Designing a minibinder against Bacillus EssB/YukC

Target, the type VII secretion protein EssB/YukC (possibly a single domain of it): MQTDPQYFLFWIHIGQGNSKEALDIARVLGDDRYIFTALVAYRNEIQNDDSLSAEEKQKQLDPIIKEMAKYEEKETTETSTNDSSD

Starting binder, 75 residues: SEKAKKLIEEWKEKAEELKELIEKGELPEAEKVLVELQKIVMKLVIKEKIDPSKAAGILRSIAKYIYEYIAKASQ

In silico complex, binder last:
């Protein structure tokens, strides 16, 4: 049951461009789908942040990309071999 | 990209369902549909490798529907 007010607050933060705060909520909830969702949004915010130099962007993006790769590895492993699904 | 087109179409159908459920106040069912929308976004990002900007836009559309619900519920 996903009626906890924190789930609504998560989406409010996503819509307002506060993806770091959304990520914090997702980690408290312990839900990998919400964590990945927040990481996608947060990566995009950092990539588009004109106040950051390329070096600063890369330093902030590296841990985000590493964490996202965990989920990419899980999905790829589950579907990359003998899996009959698309 | 044909798989991505099918996933985006599926996403659109689920998004309409989410909107209808929210408008009816059927929140437990709306949450189930929201989980499916997130799964579709994960597939788009991980398997179909869509542009990060497009993925973020899809997530903001979901947030817009939920924000509209919160605003309506506070009337």
């Amino acid at each position: 049951m996903q009626t906890d007010p924190q789930y609504f607050l998560f989406w409010i933060h996503i819509g307002q461009g506060n993806s770091k705060e959304a990520l914090d909520i997702a980690r408290v909830l312990g839900d990998d789908r919400y964590i990945f969702t927040a990481l996608v949004a947060y990566r995009n915010e950092i990539q588009n942040d004109d106040s950051l130099s390329a070096e600063e962007k890369q330093k902030q993006l590296d841990p985000i990309i590493k964490e996202m790769a965990k989920y990419e590895e899980k999905e790829t492993t589950e579907t990359s071999t003998n899996d009959s699904s698309d | 990209s044909e798989k991505a087109k099918k996933l985006i179409e599926e996403w659109k159908e689920k998004a309409e369902e989410l909107k209808e459920l929210i408008e009816k106040g059927e929140l437990p069912e709306a949450e189930k549909v929201l989980v499916e929308l997130q799964k579709i976004v994960m597939k788009l990002v991980i398997k179909e490798k869509i542009d990060p900007s497009k993925a973020a836009g899809i997530l903001r559309s979901i947030a817009k529907y939920i924000y509209e619900y919160i605003a309506k519920a506070s009337q």

The site was a largely helical face of the target, with F8, W11, I12 and I14 on one side, R33, Y34, F36, T37 and V40 beside them, and N44, E72 and E75 further along. The binder covered it with helices 2 and 3. All structures and outcomes here were computed, so any effect on binding is a prediction rather than a measurement. Edits always refer to the binder, and each variant was made from and compared with the current lead, initially the starting design.

1. M42R+V45A ranked lower and was dropped. In helix 2, M42 had lain against target R33 and F36, and V45 against F36 and V40. The variant could not be placed reliably, but putting a positive charge near R33 while shrinking a hydrophobic neighbour plausibly spoiled this patch.

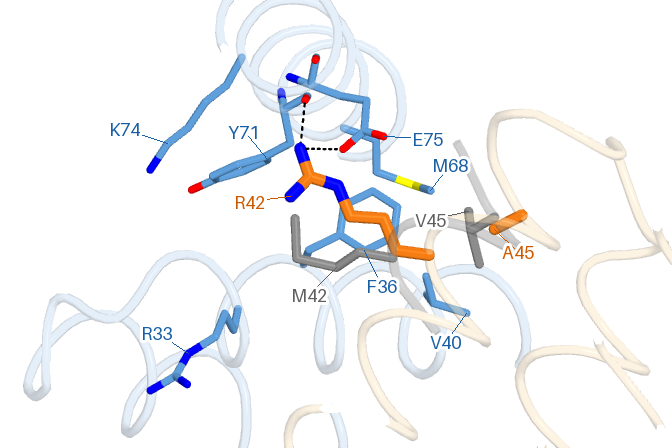
M42R+V45A near target R33, F36 and V40, with old side chains gray, new ones orange and target residues blue. Dashes in these pictures mark polar contacts in a single prediction; the discussion ignores those that don't recur across predictions.

2. L18A+R60K ranked higher and became the current lead. Position 18, in helix 1, made no lasting target contact either way. In helix 3, R60 had only grazed target I14 and N44, whereas lysine formed a salt bridge with target E45. That bridge is the likelier explanation, although helix 2 also gained packing on target Y7, F8 and Y34.

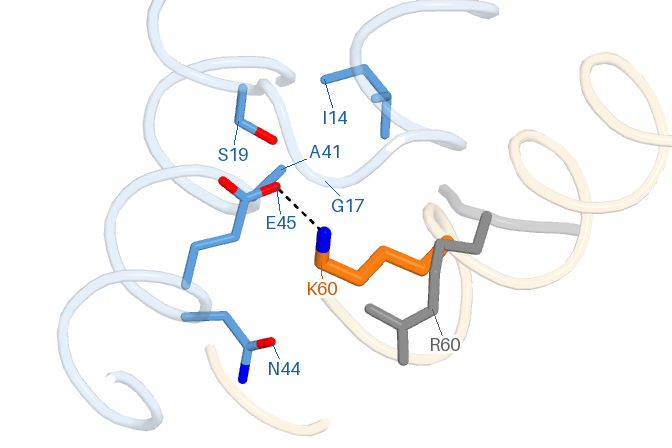
R60K beside target I14, N44 and E45.

3. K19R+I70L left the ranking about the same and was not kept. Position 19 stayed out of the interface, and leucine at 70, late in helix 3, met target I12 just as isoleucine had.

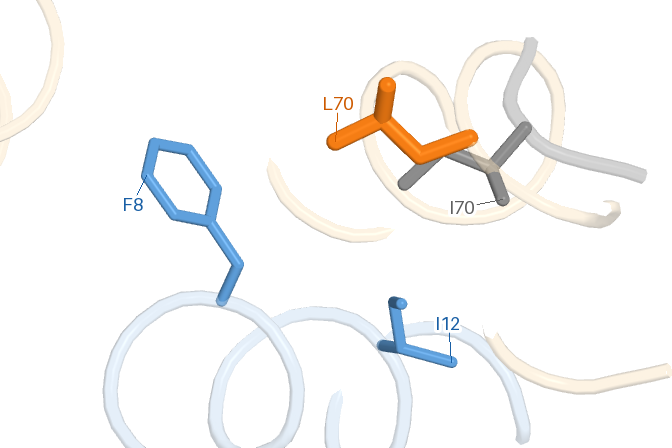
I70L with target F8 and I12.

4. K6E+S53D+A63G also ranked about level, so the current lead stood. Position 6 had no steady contact, and aspartate at 53 exchanged a hydrogen bond to target Q47 for one to N44. Glycine gave up most of A63's packing on target W11 and I14, and binder Q38 lost its hydrogen bonds, with little net effect.

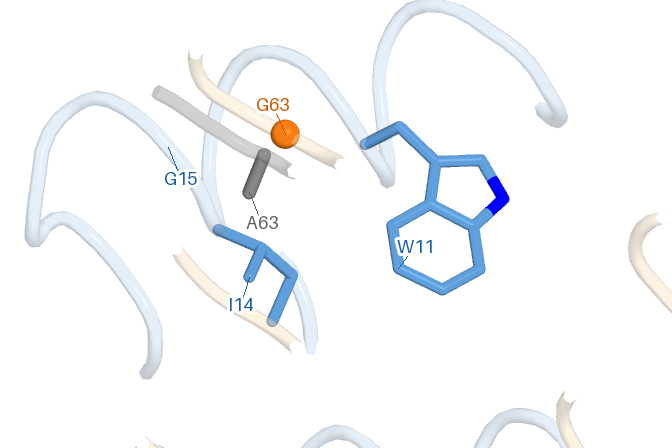
A63G facing target W11, I14 and G15.

5. K39R+A55H+L59E ranked far lower and was discarded. No dependable pose emerged. K39 had sat near target R33, a clash of like charges that arginine would preserve, and A55 had just brushed V40. The main suspect is L59E, which put a carboxylate where leucine had nestled among target W11, T37 and V40.

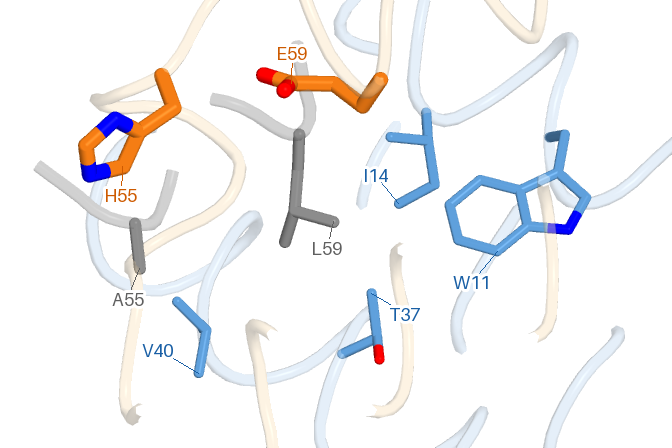
L59E and A55H near target W11, I14, T37 and V40.

6. A56G+K64F, both in helix 3, ranked far lower too and was set aside. A56 had rested on target V40 and N44, which glycine hardly reached, while phenylalanine at 64 met target G15 as lysine had. Binder Q38 and S53 also lost hydrogen bonds. Glycine may have loosened both helix and packing, though the phenylalanine could share responsibility.

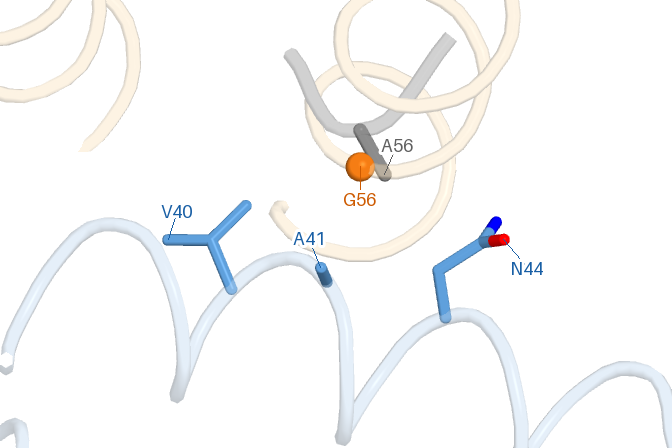
A56G opposite target V40, A41 and N44.

7. E31H+K39E+L59I ranked higher and was carried forward. In helix 2, histidine extended position 31's packing from target Y7 to T3 and Y34, also hydrogen bonding to Y34. Glutamate at 39 turned the like-charge encounter with target R33 into a salt bridge. Isoleucine at 59 kept target T37 and V40 and traded W11 for I14. Any of the three could have contributed.

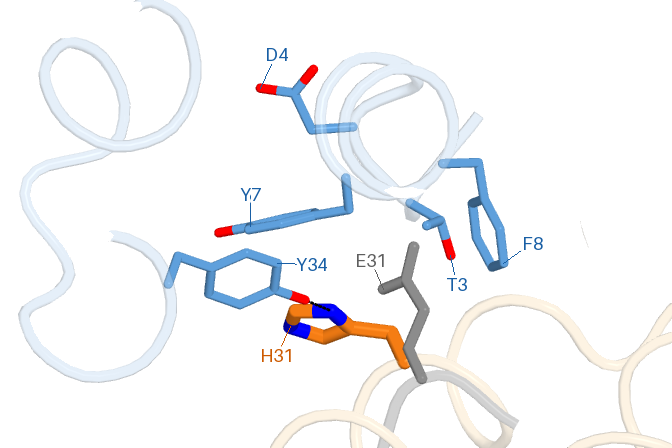
E31H among target T3, Y7, F8 and Y34.

8. H31Q+Q38M+S61A ranked lower and was not adopted. The binder shifted, and glutamine at 31 only skimmed target M1 and T3, without histidine's contacts to Y7 and Y34. Position 38, in the middle of helix 2, moved from target W11, R33 and Y34 to F8, while 61 stayed clear. With the whole pose moving, no single edit could be blamed.

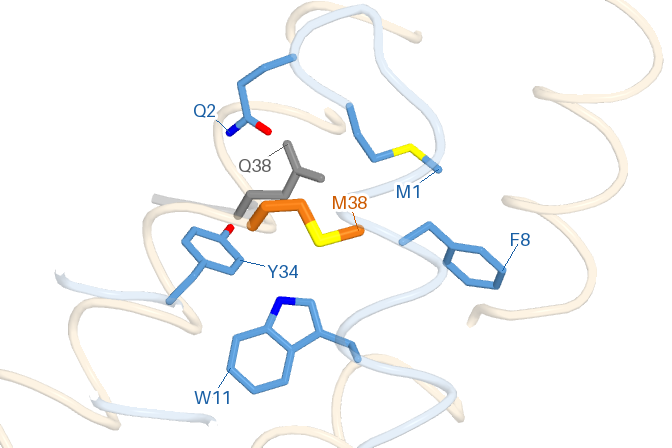
Q38M with target F8, W11 and Y34, the old binder laid onto the new pose.

9. I59L+A63Q ranked lower, leaving the current lead in place. The binder took a different pose, with position 59 moving from target I14, T37 and V40 to W11, and 63 from W11 and I14 to I12. Since earlier leads had accommodated leucine at 59, the likelier trouble was glutamine needing more room than alanine's snug position offered.

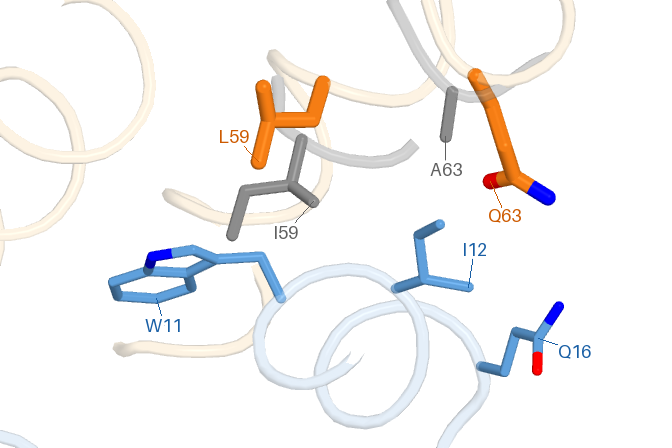
I59L+A63Q near target W11, I12 and Q16, the old binder laid onto the new pose.

10. S53E+I58L ranked higher and took over as the current lead. Early in helix 3, serine had hydrogen bonded to target Q47; glutamate instead bonded to N44 and lay against it, and binder K60 gained a bond to N44 too. Position 58 made no steady contact. Aspartate had also bonded to N44 in variant 4 without a net gain, so glutamate's extra length may have mattered.

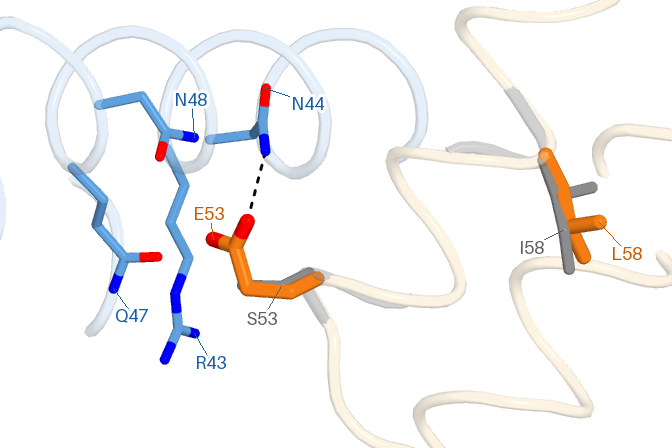
S53E+I58L with target R43, N44, Q47 and N48.

11. With A56K+I59E the design ranked lower, and both edits were dropped. Lysine scarcely touched target N44, where alanine had fitted closely. Glutamate at 59 lost target T37 and V40 and lay against W11 and I14. The pose slid, taking binder H31 off target Y7. As in variant 5, a charge at 59 seemed ill-suited to its mostly nonpolar surroundings.

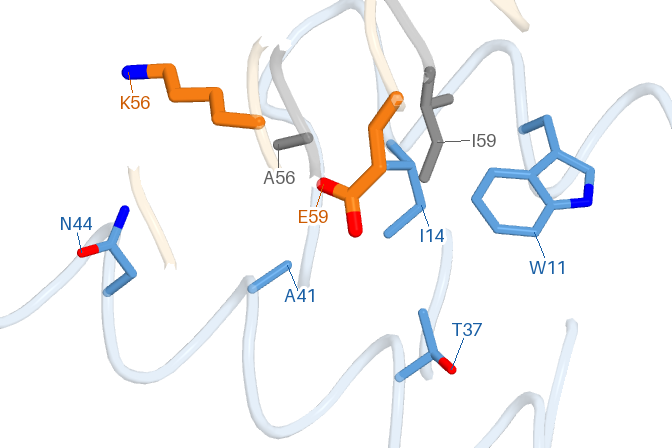
I59E and A56K near target W11, I14, T37 and N44, the old binder laid onto the new pose.

12. I59Q+I66V likewise ranked lower and was not retained. Glutamine still met target T37 and V40 and even hydrogen bonded to the T37 backbone, but it lost I14. Valine at 66 stayed on target W11, while binder E53 let go of N44. The new bond apparently could not make up for these losses, suggesting that even a neutral polar group suited 59 poorly.

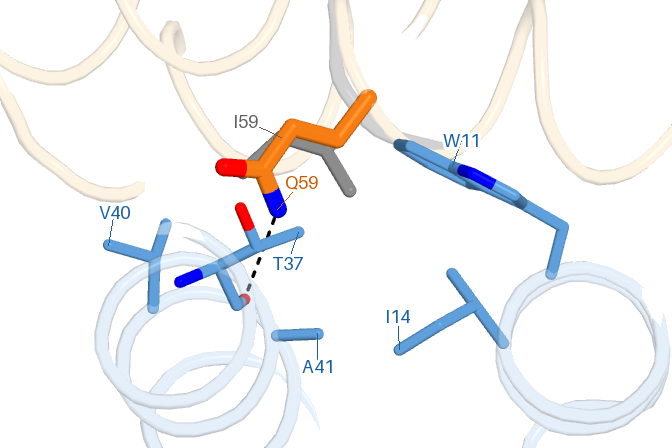
I59Q among target W11, I14, T37 and V40.

13. Q38N+I62R ranked far lower and was abandoned. Asparagine preserved most of glutamine's contacts, losing the hydrogen bond to the backbone of target Y34. In helix 3, arginine gave up I62's packing on target W11 and found no steady partner. Binder H31 also lost target Y34, and I59 lost I14. Removing a hydrophobic neighbour of W11 was probably the greater cost.

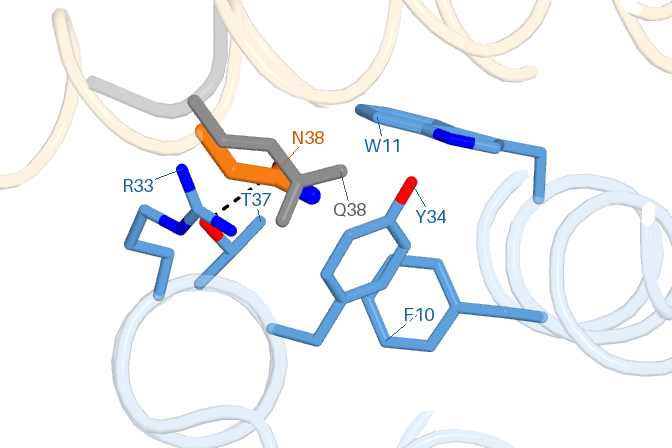
Q38N with target W11, R33, Y34 and T37.

14. A30T+K47L made little difference to the ranking and was not kept. Threonine at 30 settled onto target F8, which alanine had only grazed, but binder H31 and L34 came off that ring. At the far end of helix 2, leucine forfeited K47's salt bridge with target E75. These changes were either minor or offset one another.

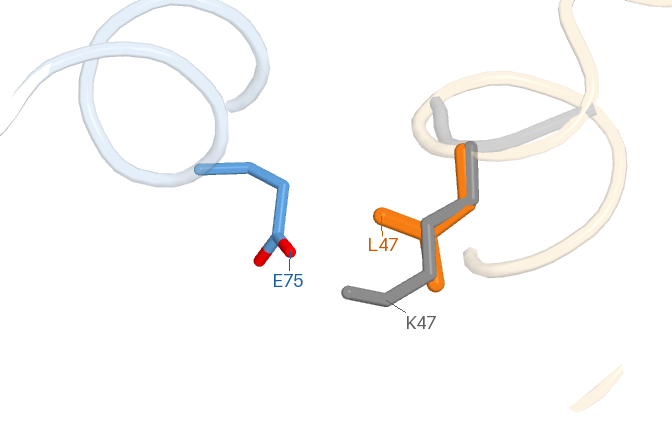
K47L opposite target E75.

15. H31L+I46L ranked higher and became the current lead. Leucine at 31 kept target T3, Y7 and F8 but lost Y34, hydrogen bond included, suggesting that nonpolar packing sufficed there. Leucine at 46 met the same target residues as isoleucine: F36, Y71, E72 and E75. Nearby, binder K49 gained a salt bridge with E72. The contacts did not reveal which edit mattered more.

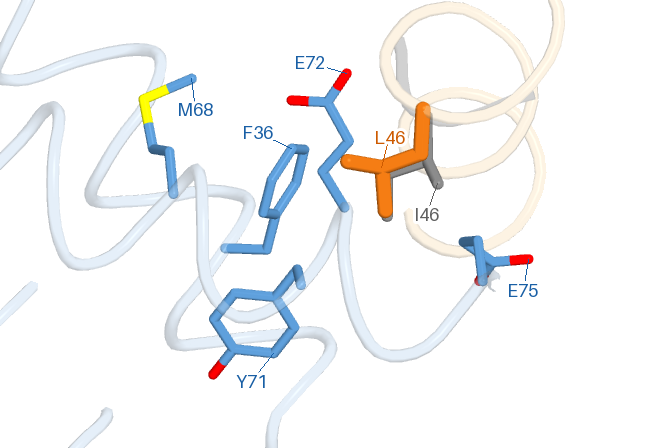
I46L against target F36, Y71, E72 and E75.

16. A63G+I70L ranked about the same and was not carried forward. Glycine again withdrew from target W11 and I14, and binder I59 lost I14, while leucine at 70 made fuller contact with target F8 and I12. Both edits appeared tolerated, as in variants 3 and 4.

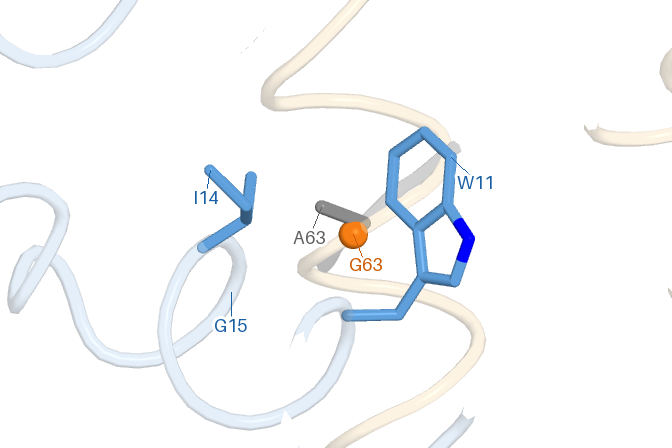
A63G beside target W11, I14 and G15.

17. Q38M+A63G ranked level with the current lead, which stayed unchanged. Methionine covered target W11, R33, Y34 and T37 just as glutamine had, while glycine once more barely reached W11 and I14. This hints that Q38M alone did not cause the drop in variant 8, although the two backgrounds differed.

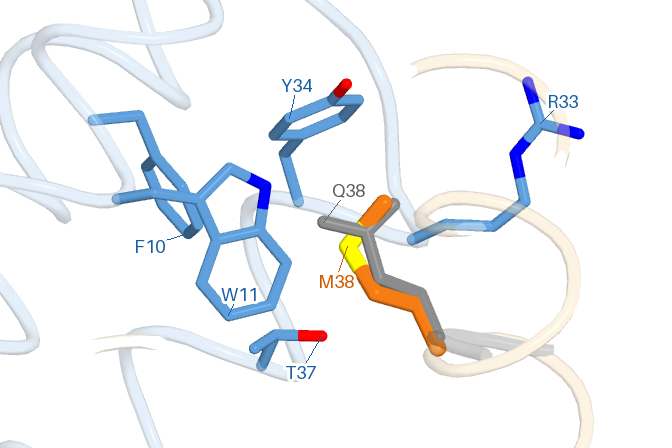
Q38M among target W11, R33, Y34 and T37.

The best design was variant 15, which ranked far higher than the start and had a confidently predicted interface. Relative to the start, it carried L18A+E31L+K39E+I46L+S53E+I58L+L59I+R60K.

Final binder: SEKAKKLIEEWKEKAEEAKELIEKGELPEALKVLVELQEIVMKLVLKEKIDPEKAAGLIKSIAKYIYEYIAKASQ

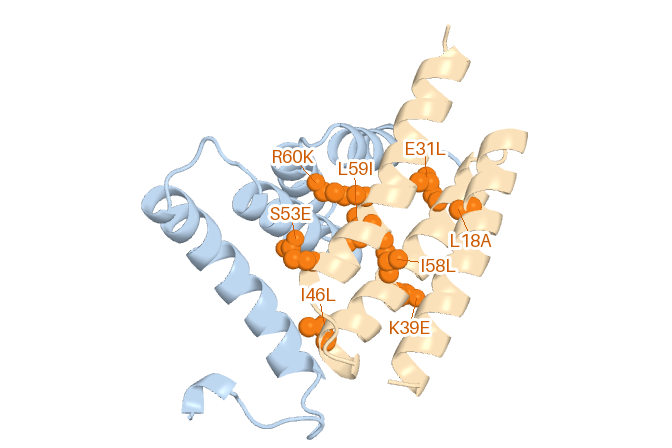
The final complex, with the target pale blue, the binder pale orange and side chains that differ from the start as orange spheres.

Most edits came in groups, so the lessons for single positions remain inferences. The predictions favor a hydrophobic centre, with binder L34, I62 and I66 around target W11, and isoleucine at 59 against target I14, T37 and V40. Binder M42, V45 and L46 covered target F36, while L27 and L31 covered target F8. Position 38 suited a long, uncharged side chain, either glutamine or methionine. Small residues fitted the close approaches: alanine at 56, and alanine or glycine at 63.

Around that centre, the predictions favor complementary polar groups: binder E39 for target R33, K60 for target E45, K49 for target E72, and E53 for target N44. They argue against polar or charged residues at 59, arginine at 42 or 62, a positive charge at 39, glycine or lysine at 56, and a long side chain at 63.